Design review of a minibinder against an ATP-dependent zinc protease

The target is an ATP-dependent zinc protease from Gammaproteobacteria.

Target sequence, possibly a single domain: MPEEKTLLGWREWVCLPALHIDAIKAKIDTGAKTCALHAYFIEVYQKDNQDWLRFDIHPYQDRADLSVECHAKLVERRNVTDSGGHIENRFVIETDLAVGQHRFKSQVTLTDRENMRFRMLLGRNALNGRFVVDSEQSYCLGSDPAEIYAV

Starting minibinder sequence: MTKYQAAIAELKKARKRLKENGEPLPQSFIFVSELVIKENYQEFREAYKKGDVKKAIEIIELMIKELEEKDRQ

Co-folded model of the target and the binder:
Amino acid sequence: MPEEKTLLGWREWVCLPALHIDAIKAKIDTGAKTCALHAYFIEVYQKDNQDWLRFDIHPYQDRADLSVECHAKLVERRNVTDSGGHIENRFVIETDLAVGQHRFKSQVTLTDRENMRFRMLLGRNALNGRFVVDSEQSYCLGSDPAEIYAV
Amino acid sequence: MTKYQAAIAELKKARKRLKENGEPLPQSFIFVSELVIKENYQEFREAYKKGDVKKAIEIIELMIKELEEKDRQ
Repeated sequence: MPEEKTLLGWREWVCLPALHIDAIKAKIDTGAKTCALHAYFIEVYQKDNQDWLRFDIHPYQDRADLSVECHAKLVERRNVTDSGGHIENRFVIETDLAVGQHRFKSQVTLTDRENMRFRMLLGRNALNGRFVVDSEQSYCLGSDPAEIYAV
Repeated sequence: MTKYQAAIAELKKARKRLKENGEPLPQSFIFVSELVIKENYQEFREAYKKGDVKKAIEIIELMIKELEEKDRQ
């Protein structure tokens, strides 16, 4: 029984407790290694001689008035240039994830995902050893995040 | 292209998107936050969050001018 993995649908509600995100819809992305979180207004600042990030998350796509201000230590950043010469800066944080009854730290990239229904993607680093995915199902952990992630 | 020229280009794209339909910010605003006066960036953030498109565009204009001046130095 300790080696049984928890079943997920292709999308689930997750919680990011250290970022004070009580619930966010996540798509399961087995094609990606690292989780991704759609973030706005990212600002780097110094805390205790370390780089930190302040950024905004919109956990509900239909509630543009609901923004959560988040803070996290910067793990690394990358500047990438696409074929059109646009510079994209990508930040990586490490934060706690709650996915159903599982609680663990994971690296998460901060990204601007054009035209996505999901503000968060769960990558293989979050899935491995913990979950199996049934692509025919949704919300196997429950449809009401308040019931899943009650205080 | 200098980092200032790149940031100015992204601000001009954002200005156009705001004038046309108020779309969410592209990733490029990450670089802008490192290059402009913090108060201007913070005022832009607040105007955008309120949906005050006119004010957000005015502040983009100020940030473009600031970056153009820095690019000449």

Every structure and binding outcome described here is computed, not measured.

The first step, Y41F+R45W+K49T, is predicted to leave the binder less able to bind the target. All three positions lie on binder helix 3, where Tyr41 rests against target Phe41, Arg45 forms salt bridges with target Asp56 and Glu69, and Lys49 also pairs with Asp56. The substitutions remove a hydroxyl and both positive charges facing this acidic patch. Lost charge pairing is a plausible cause, but the variant cannot be placed reliably on the target. The starting design remains the incumbent, the best design so far, on which each new step builds.

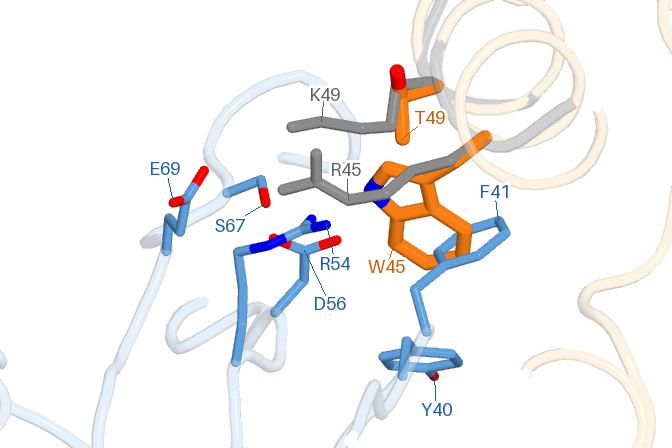
R45W and K49T are overlaid on the earlier pose near target Phe41, Asp56 and Glu69, with old side chains in gray, new ones in orange and target residues in blue. Throughout, dashed lines are the polar contacts of just the one model drawn; the text counts only contacts that most of the models share.

In the E34Y variant, the interaction with the target is predicted to weaken. Glu34, on binder helix 2, forms a salt bridge with target Arg77, and tyrosine replaces that charge with a large neutral ring. The model gives no dependable placement, so the cost of added bulk cannot be separated from that of lost charge. Glu34 stays.

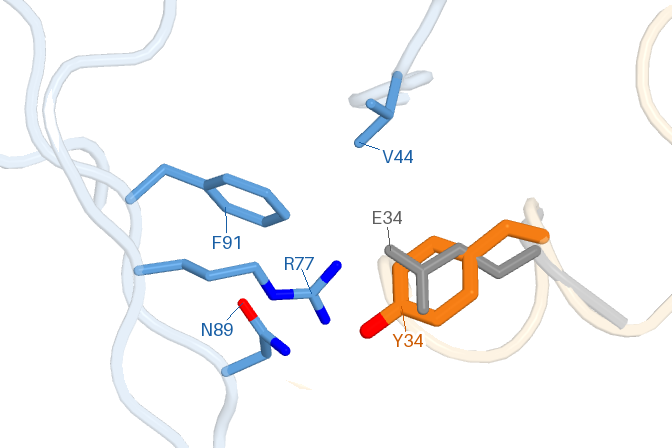
E34Y is overlaid on the earlier pose beside target Val44, Arg77, Asn89 and Phe91.

For the Q42H variant, binding to the target is expected to improve. Gln42, on binder helix 3, only grazes target Glu43 and Arg54, whereas histidine lies against Glu43 and hydrogen bonds to it. The ring may present a donor to the carboxylate more steadily than a flexible amide does. Backbone hydrogen bonds also appear along the loop before helix 2, from binder Gln27 to target Phe41 and from binder Ser28 to target Phe41 and Ile42. Q42H is carried forward.

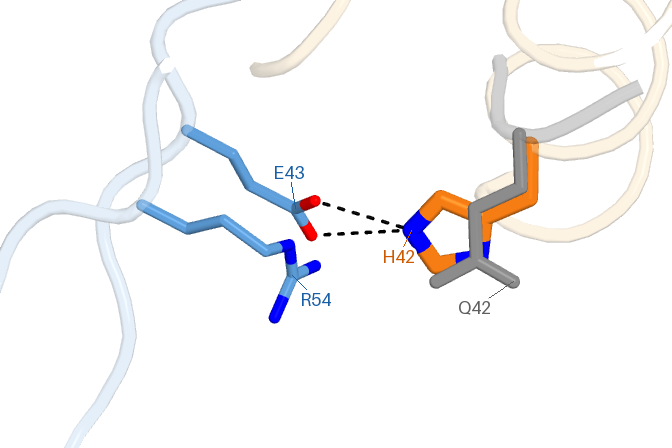
Q42H is shown with target Glu43 and Arg54.

Relative to the incumbent, S28G is predicted to bind worse. Besides its backbone bonds, Ser28 in the binder loop contacts target Ile42 and hydrogen bonds to target Asp112. Glycine keeps only a marginal contact with Asp112, the binder shifts, and its Gln27 loses the backbone bond to target Phe41. New contacts, including a salt bridge from binder Arg17 to target Glu114, apparently fail to make up for the loosened loop in this background. The substitution is dropped.

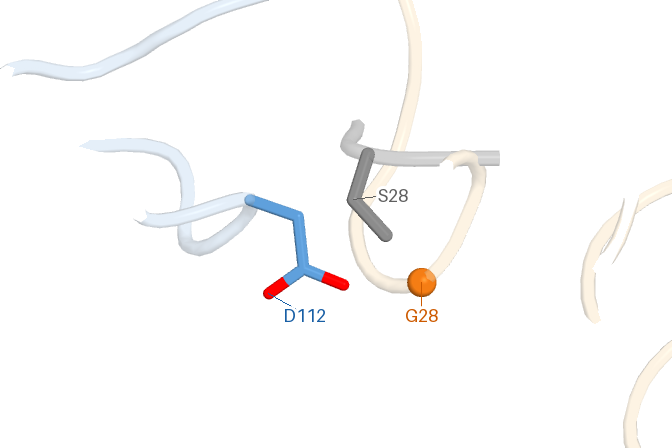
S28G is shown near target Asp112, with the old binder overlaid on the new pose.

The modelled interaction made by the I30L variant loses strength against the incumbent. Ile30, on binder helix 2, fits against target Ile42, Asn89 and Phe91. Leucine keeps the two hydrophobic partners but loses Asn89, and binder Ser28 loses its backbone bonds to the target. Moving the branch point of the side chain seems to disturb the neighboring loop as it is built here. The incumbent is unchanged.

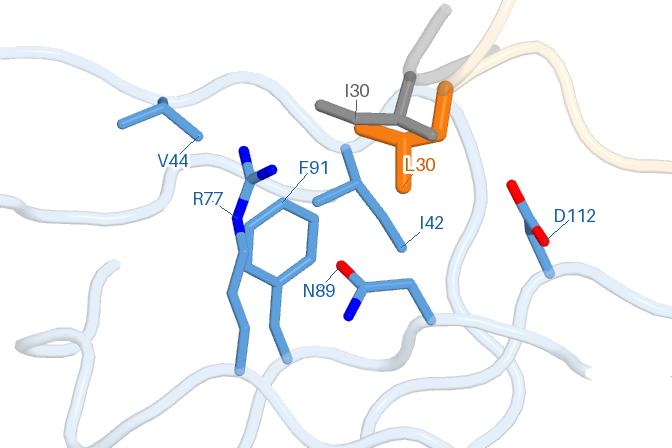
I30L is shown among target Ile42, Asn89, Phe91 and Asp112.

Q27P+E34Q+I37N may render the binder far less potent at binding the target than the incumbent, according to the prediction. Binder Gln27 bonds to the backbone of target Phe41, and proline would restrict that loop and remove a backbone NH. Glutamine at binder position 34 gives up the salt bridge to target Arg77, while Ile37, in the next binder loop, has no lasting contact to lose. The variant finds no reliable binding position, the responsible change is unresolved, and none is kept.

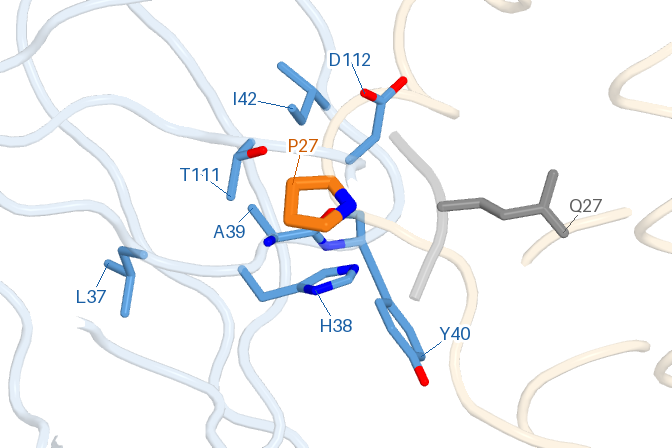
Q27P is overlaid on the earlier pose near target Tyr40, Ile42 and Asp112.

The S28G+I30L+F44L variant is predicted to leave the binder better able to bind the target. This time binder Gly28 keeps the backbone bonds to target Phe41 and Ile42. Binder Leu30 nestles against target Ile42, Asn89, Phe91 and Asp112, with a backbone hydrogen bond to Asn89. On helix 3, Leu44 retains the contact with target Phe41 and Tyr41 gains a hydrogen bond to the backbone of target Ile42, although Lys49 loses its pairing with target Asp56.

S28G and I30L each fare worse alone, so their effect depends on context. A smaller residue at binder position 44 may let them settle differently, or they may accommodate each other, but no variant tests F44L alone. All three enter the incumbent.

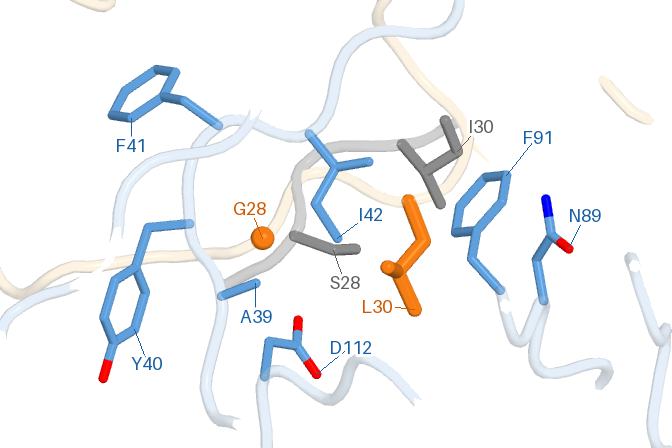
S28G and I30L are shown with target Phe41, Ile42, Asn89, Phe91 and Asp112.

In the L25N+F31L+E34Q variant, the computed interaction with the target is greatly weakened. Phe31, on binder helix 2, covers target Ile87, Glu88 and Asn89, and the smaller leucine holds none of them. Binder Glu34 touches target Val44 and pairs with Arg77, while glutamine merely brushes Arg77. Binder loop position 25 makes no consistent contact in either form. The losses along helix 2 could explain the result, though this step cannot apportion it. The set is discarded.

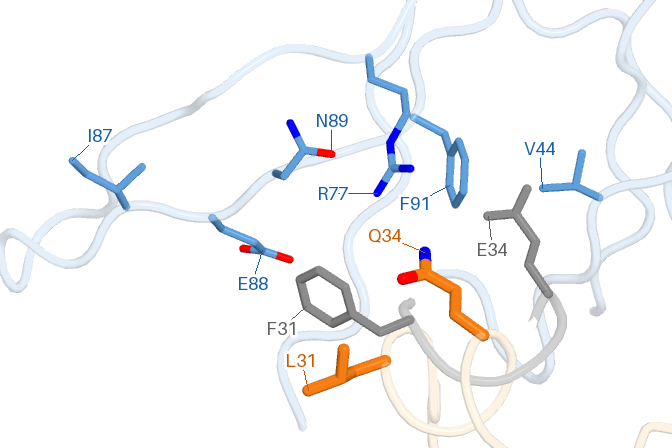
F31L and E34Q are shown with target Val44, Arg77, Ile87, Glu88 and Asn89.

For the E10N+G28M+F29H variant, predicted binding deteriorates sharply. E10N removes a negative charge on binder helix 1 near target Asp112, which in principle relieves repulsion. In the binder loop, however, methionine adds bulk where Gly28 bonds to the target backbone, and a more polar histidine replaces Phe29 against target Phe41. The loop changes may outweigh any relief, but there is no trustworthy pose to check this against. The incumbent stands.

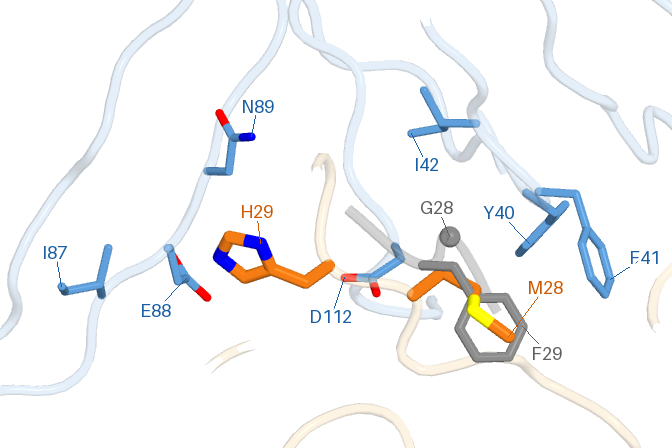
G28M and F29H are overlaid on the earlier pose near target Tyr40, Phe41, Ile42 and Asp112.

Relative to the incumbent, Q27M+G28I+Y48I is expected to bind much worse. Binder Gln27 and Gly28 hold the target through their backbones, and a beta-branched isoleucine may fit poorly where glycine sat. Y48I also takes an aromatic ring on binder helix 3 away from target Phe41. Either could matter, and the variant's placement is too uncertain to tell. Nothing is carried forward.

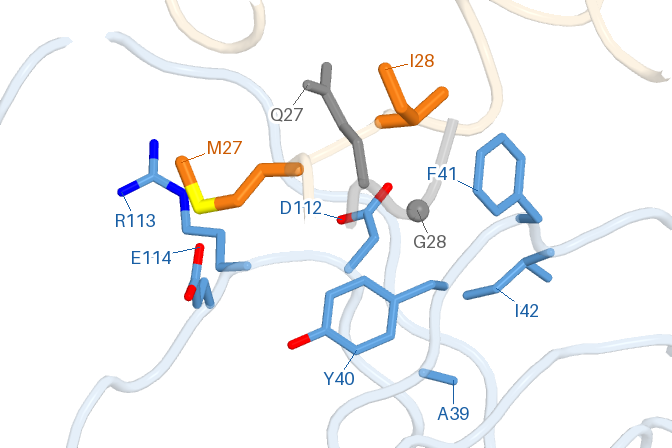
G28I and Q27M are shown near target Tyr40, Phe41, Ile42 and Asp112.

The modelled interaction made by the S33N variant loses a great deal of strength against the incumbent. Ser33, on binder helix 2, hydrogen bonds to the backbone of target Ile42. Asparagine makes that bond too, but binder Gln27 and Gly28 lose their backbone bonds to the same target segment. The longer side chain may keep its own bond at the price of displacing the loop. Ser33 is retained.

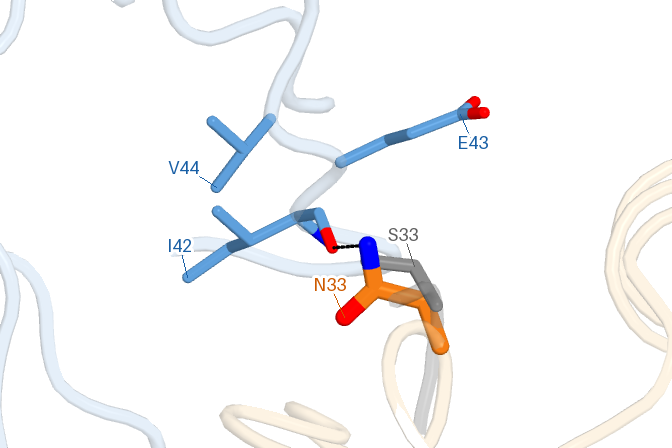
S33N is shown with target Ile42, Glu43 and Val44.

A6E+E34Q+K50N is predicted to render the binder more potent at binding the target than the incumbent. Binder positions 6, on helix 1, and 50, on helix 3, make no persistent contact before or after, and Gln34 trades the Arg77 salt bridge for a glancing touch. Elsewhere, the backbones of binder Phe29 and Leu30 now hydrogen bond to target Asp112, binder Glu10 is no longer close to that like charge, and binder Lys49 pairs with target Glu69. Binder Gln27 and Gly28 give up their bonds to target Phe41.

Better accommodation of Asp112 may underlie the gain, but the substituted residues' own contacts do not explain it. E34Q also appears in two rejected sets and is never tested alone. All three substitutions join the incumbent.

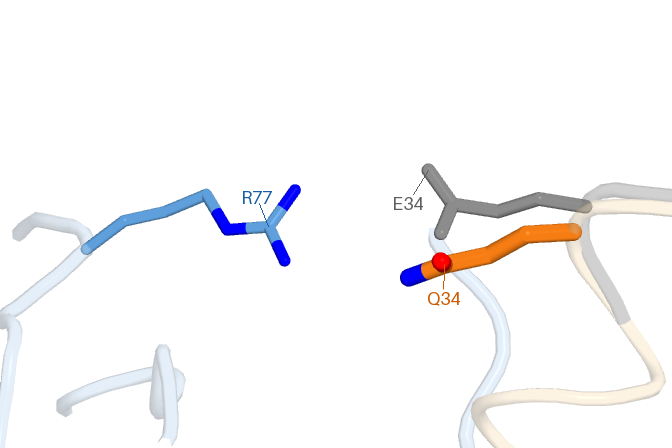
E34Q is shown beside target Arg77, with the old binder overlaid on the new pose.

The L30M+K38L+L44S variant is expected to leave the binder far less able to bind the target. Binder Leu30 sits against target Ile42 and Phe91, binder Leu44 meets target Phe41, and Lys38 on helix 3 scarcely reaches target Glu43. A small polar serine would cover Phe41 poorly, and flexible methionine may fit less snugly than leucine. Without a settled pose, both remain conjecture. The set is not adopted.

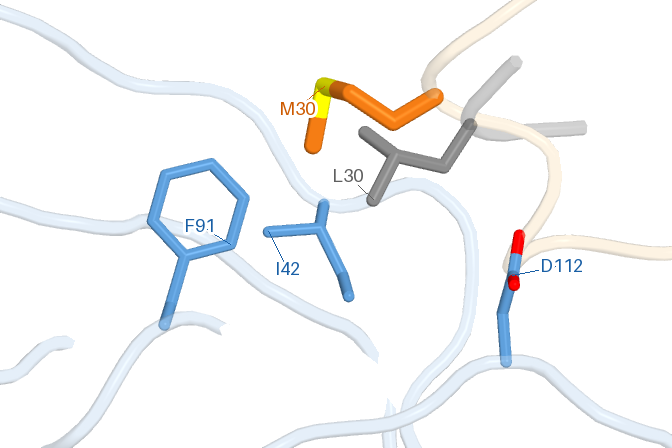
L30M is overlaid on the earlier pose with target Ile42, Phe91 and Asp112.

In the F31L variant, the predicted interaction with the target is severely weakened. In the current incumbent, Phe31 on helix 2 no longer makes a stable target contact, and neither does its replacement, so direct contacts do not explain the result. The backbone bond from binder Phe29 to target Asp112 disappears, which suggests that the ring helps shape the junction of loop and helix. Phe31 stays.

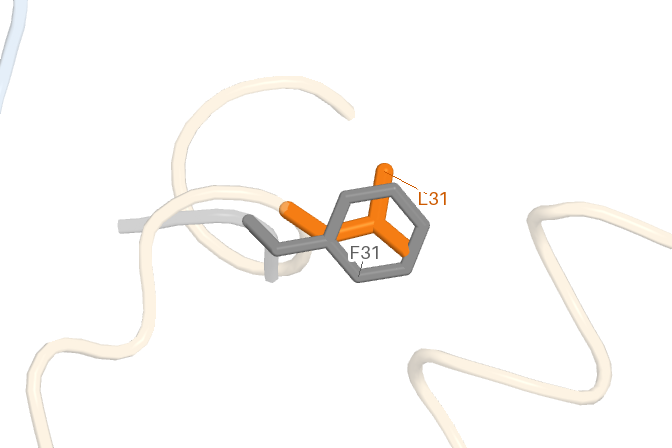
F31L is shown with the old binder overlaid on the new pose and no target residue near enough to draw.

For the Y41V variant, computed binding deteriorates greatly. Tyr41, on binder helix 3, both lies against target Phe41 and hydrogen bonds to the backbone of target Ile42. Valine has no hydroxyl and hardly reaches Phe41, and the salt bridge from binder Lys49 to target Glu69 is lost too. Binder Leu25 and Pro26 pick up contacts, apparently too little to replace the tyrosine's double role. Tyr41 is kept.

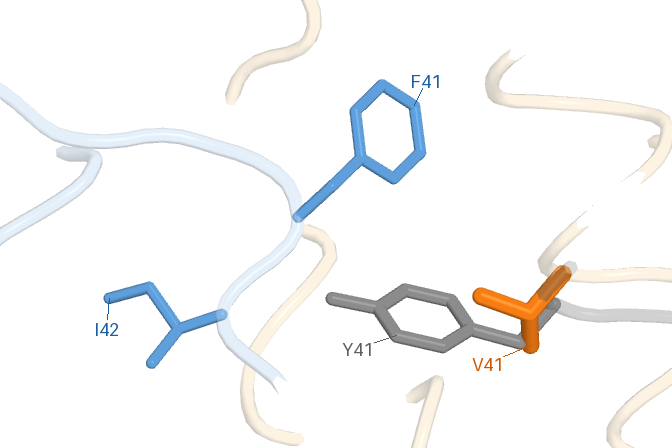
Y41V is shown with target Phe41 and Ile42.

Relative to the incumbent, P26Q+F29W+L30A is predicted to bind far worse. In the binder loop, Pro26 rests against target Tyr40, His58 and Ala64, while glutamine keeps only Tyr40. Binder Trp29 still meets target Phe41, but the short Ala30 retains only target Phe91, and both backbone bonds to target Asp112 vanish. The binder shifts, its Lys38 gaining a salt bridge to target Glu43 as its Lys49 loses Glu69. The changes together seem to unseat the loop, and they are rejected.

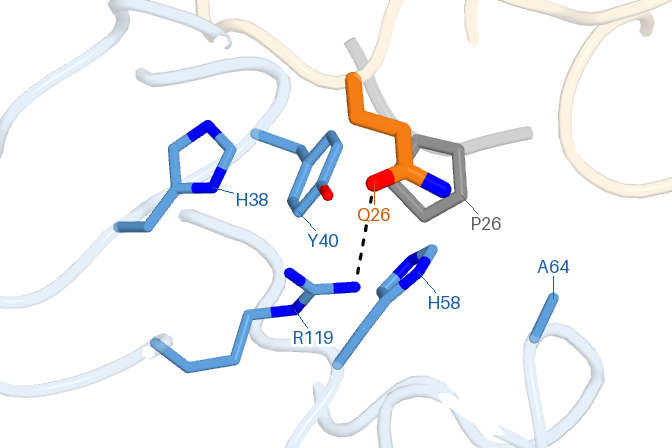
P26Q is shown with target Tyr40, His58 and Ala64.

The best design overall carries A6E+S28G+I30L+E34Q+Q42H+F44L+K50N. It is predicted to bind far better than the starting design, and its interface is modelled with confidence.

Final sequence: MTKYQEAIAELKKARKRLKENGEPLPQGFLFVSQLVIKENYHELREAYKNGDVKKAIEIIELMIKELEEKDRQ

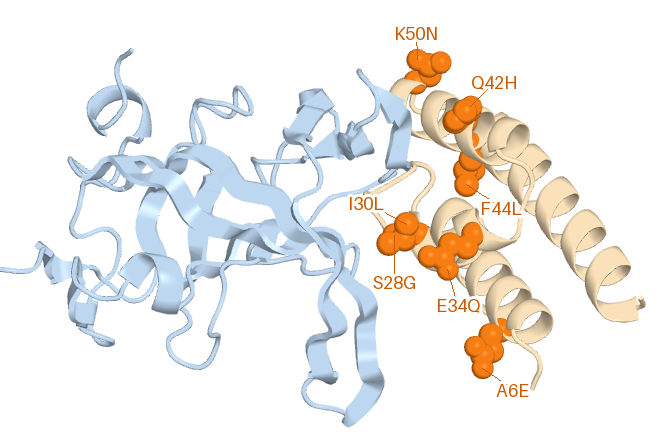
The final complex is shown with the target in pale blue, the binder in pale orange and the side chains that differ from the start as orange spheres.

The predictions favor a binder that surrounds target Phe41 with aromatic and aliphatic side chains, here Phe29, Tyr41, Leu44 and Tyr48. Tyr41 has the clearest individual support, offering both a ring and a hydrogen bond to the target backbone. Alongside this cluster, they favor histidine at binder position 42 against target Glu43 and, on the evidence of a combined step, positive residues at 45 and 49 facing target Asp56 and Glu69. Binder Pro26 fits against target Tyr40, His58 and Ala64, while a branched hydrophobic residue at 30 covers target Ile42 and Phe91, and the backbone at 29 and 30 bonds to target Asp112.

The predictions also favor keeping a small serine at binder position 33 and phenylalanine at 31, even when that ring has no steady partner on the target. They argue against valine at 41 and tyrosine at 34 and, less directly, against bulky residues at 28, alanine at 30 and serine at 44. The salt bridge to target Arg77 appears dispensable in the final context. Gly28 and Leu30 are favored as a set with Leu44, and neither is predicted to help when introduced alone.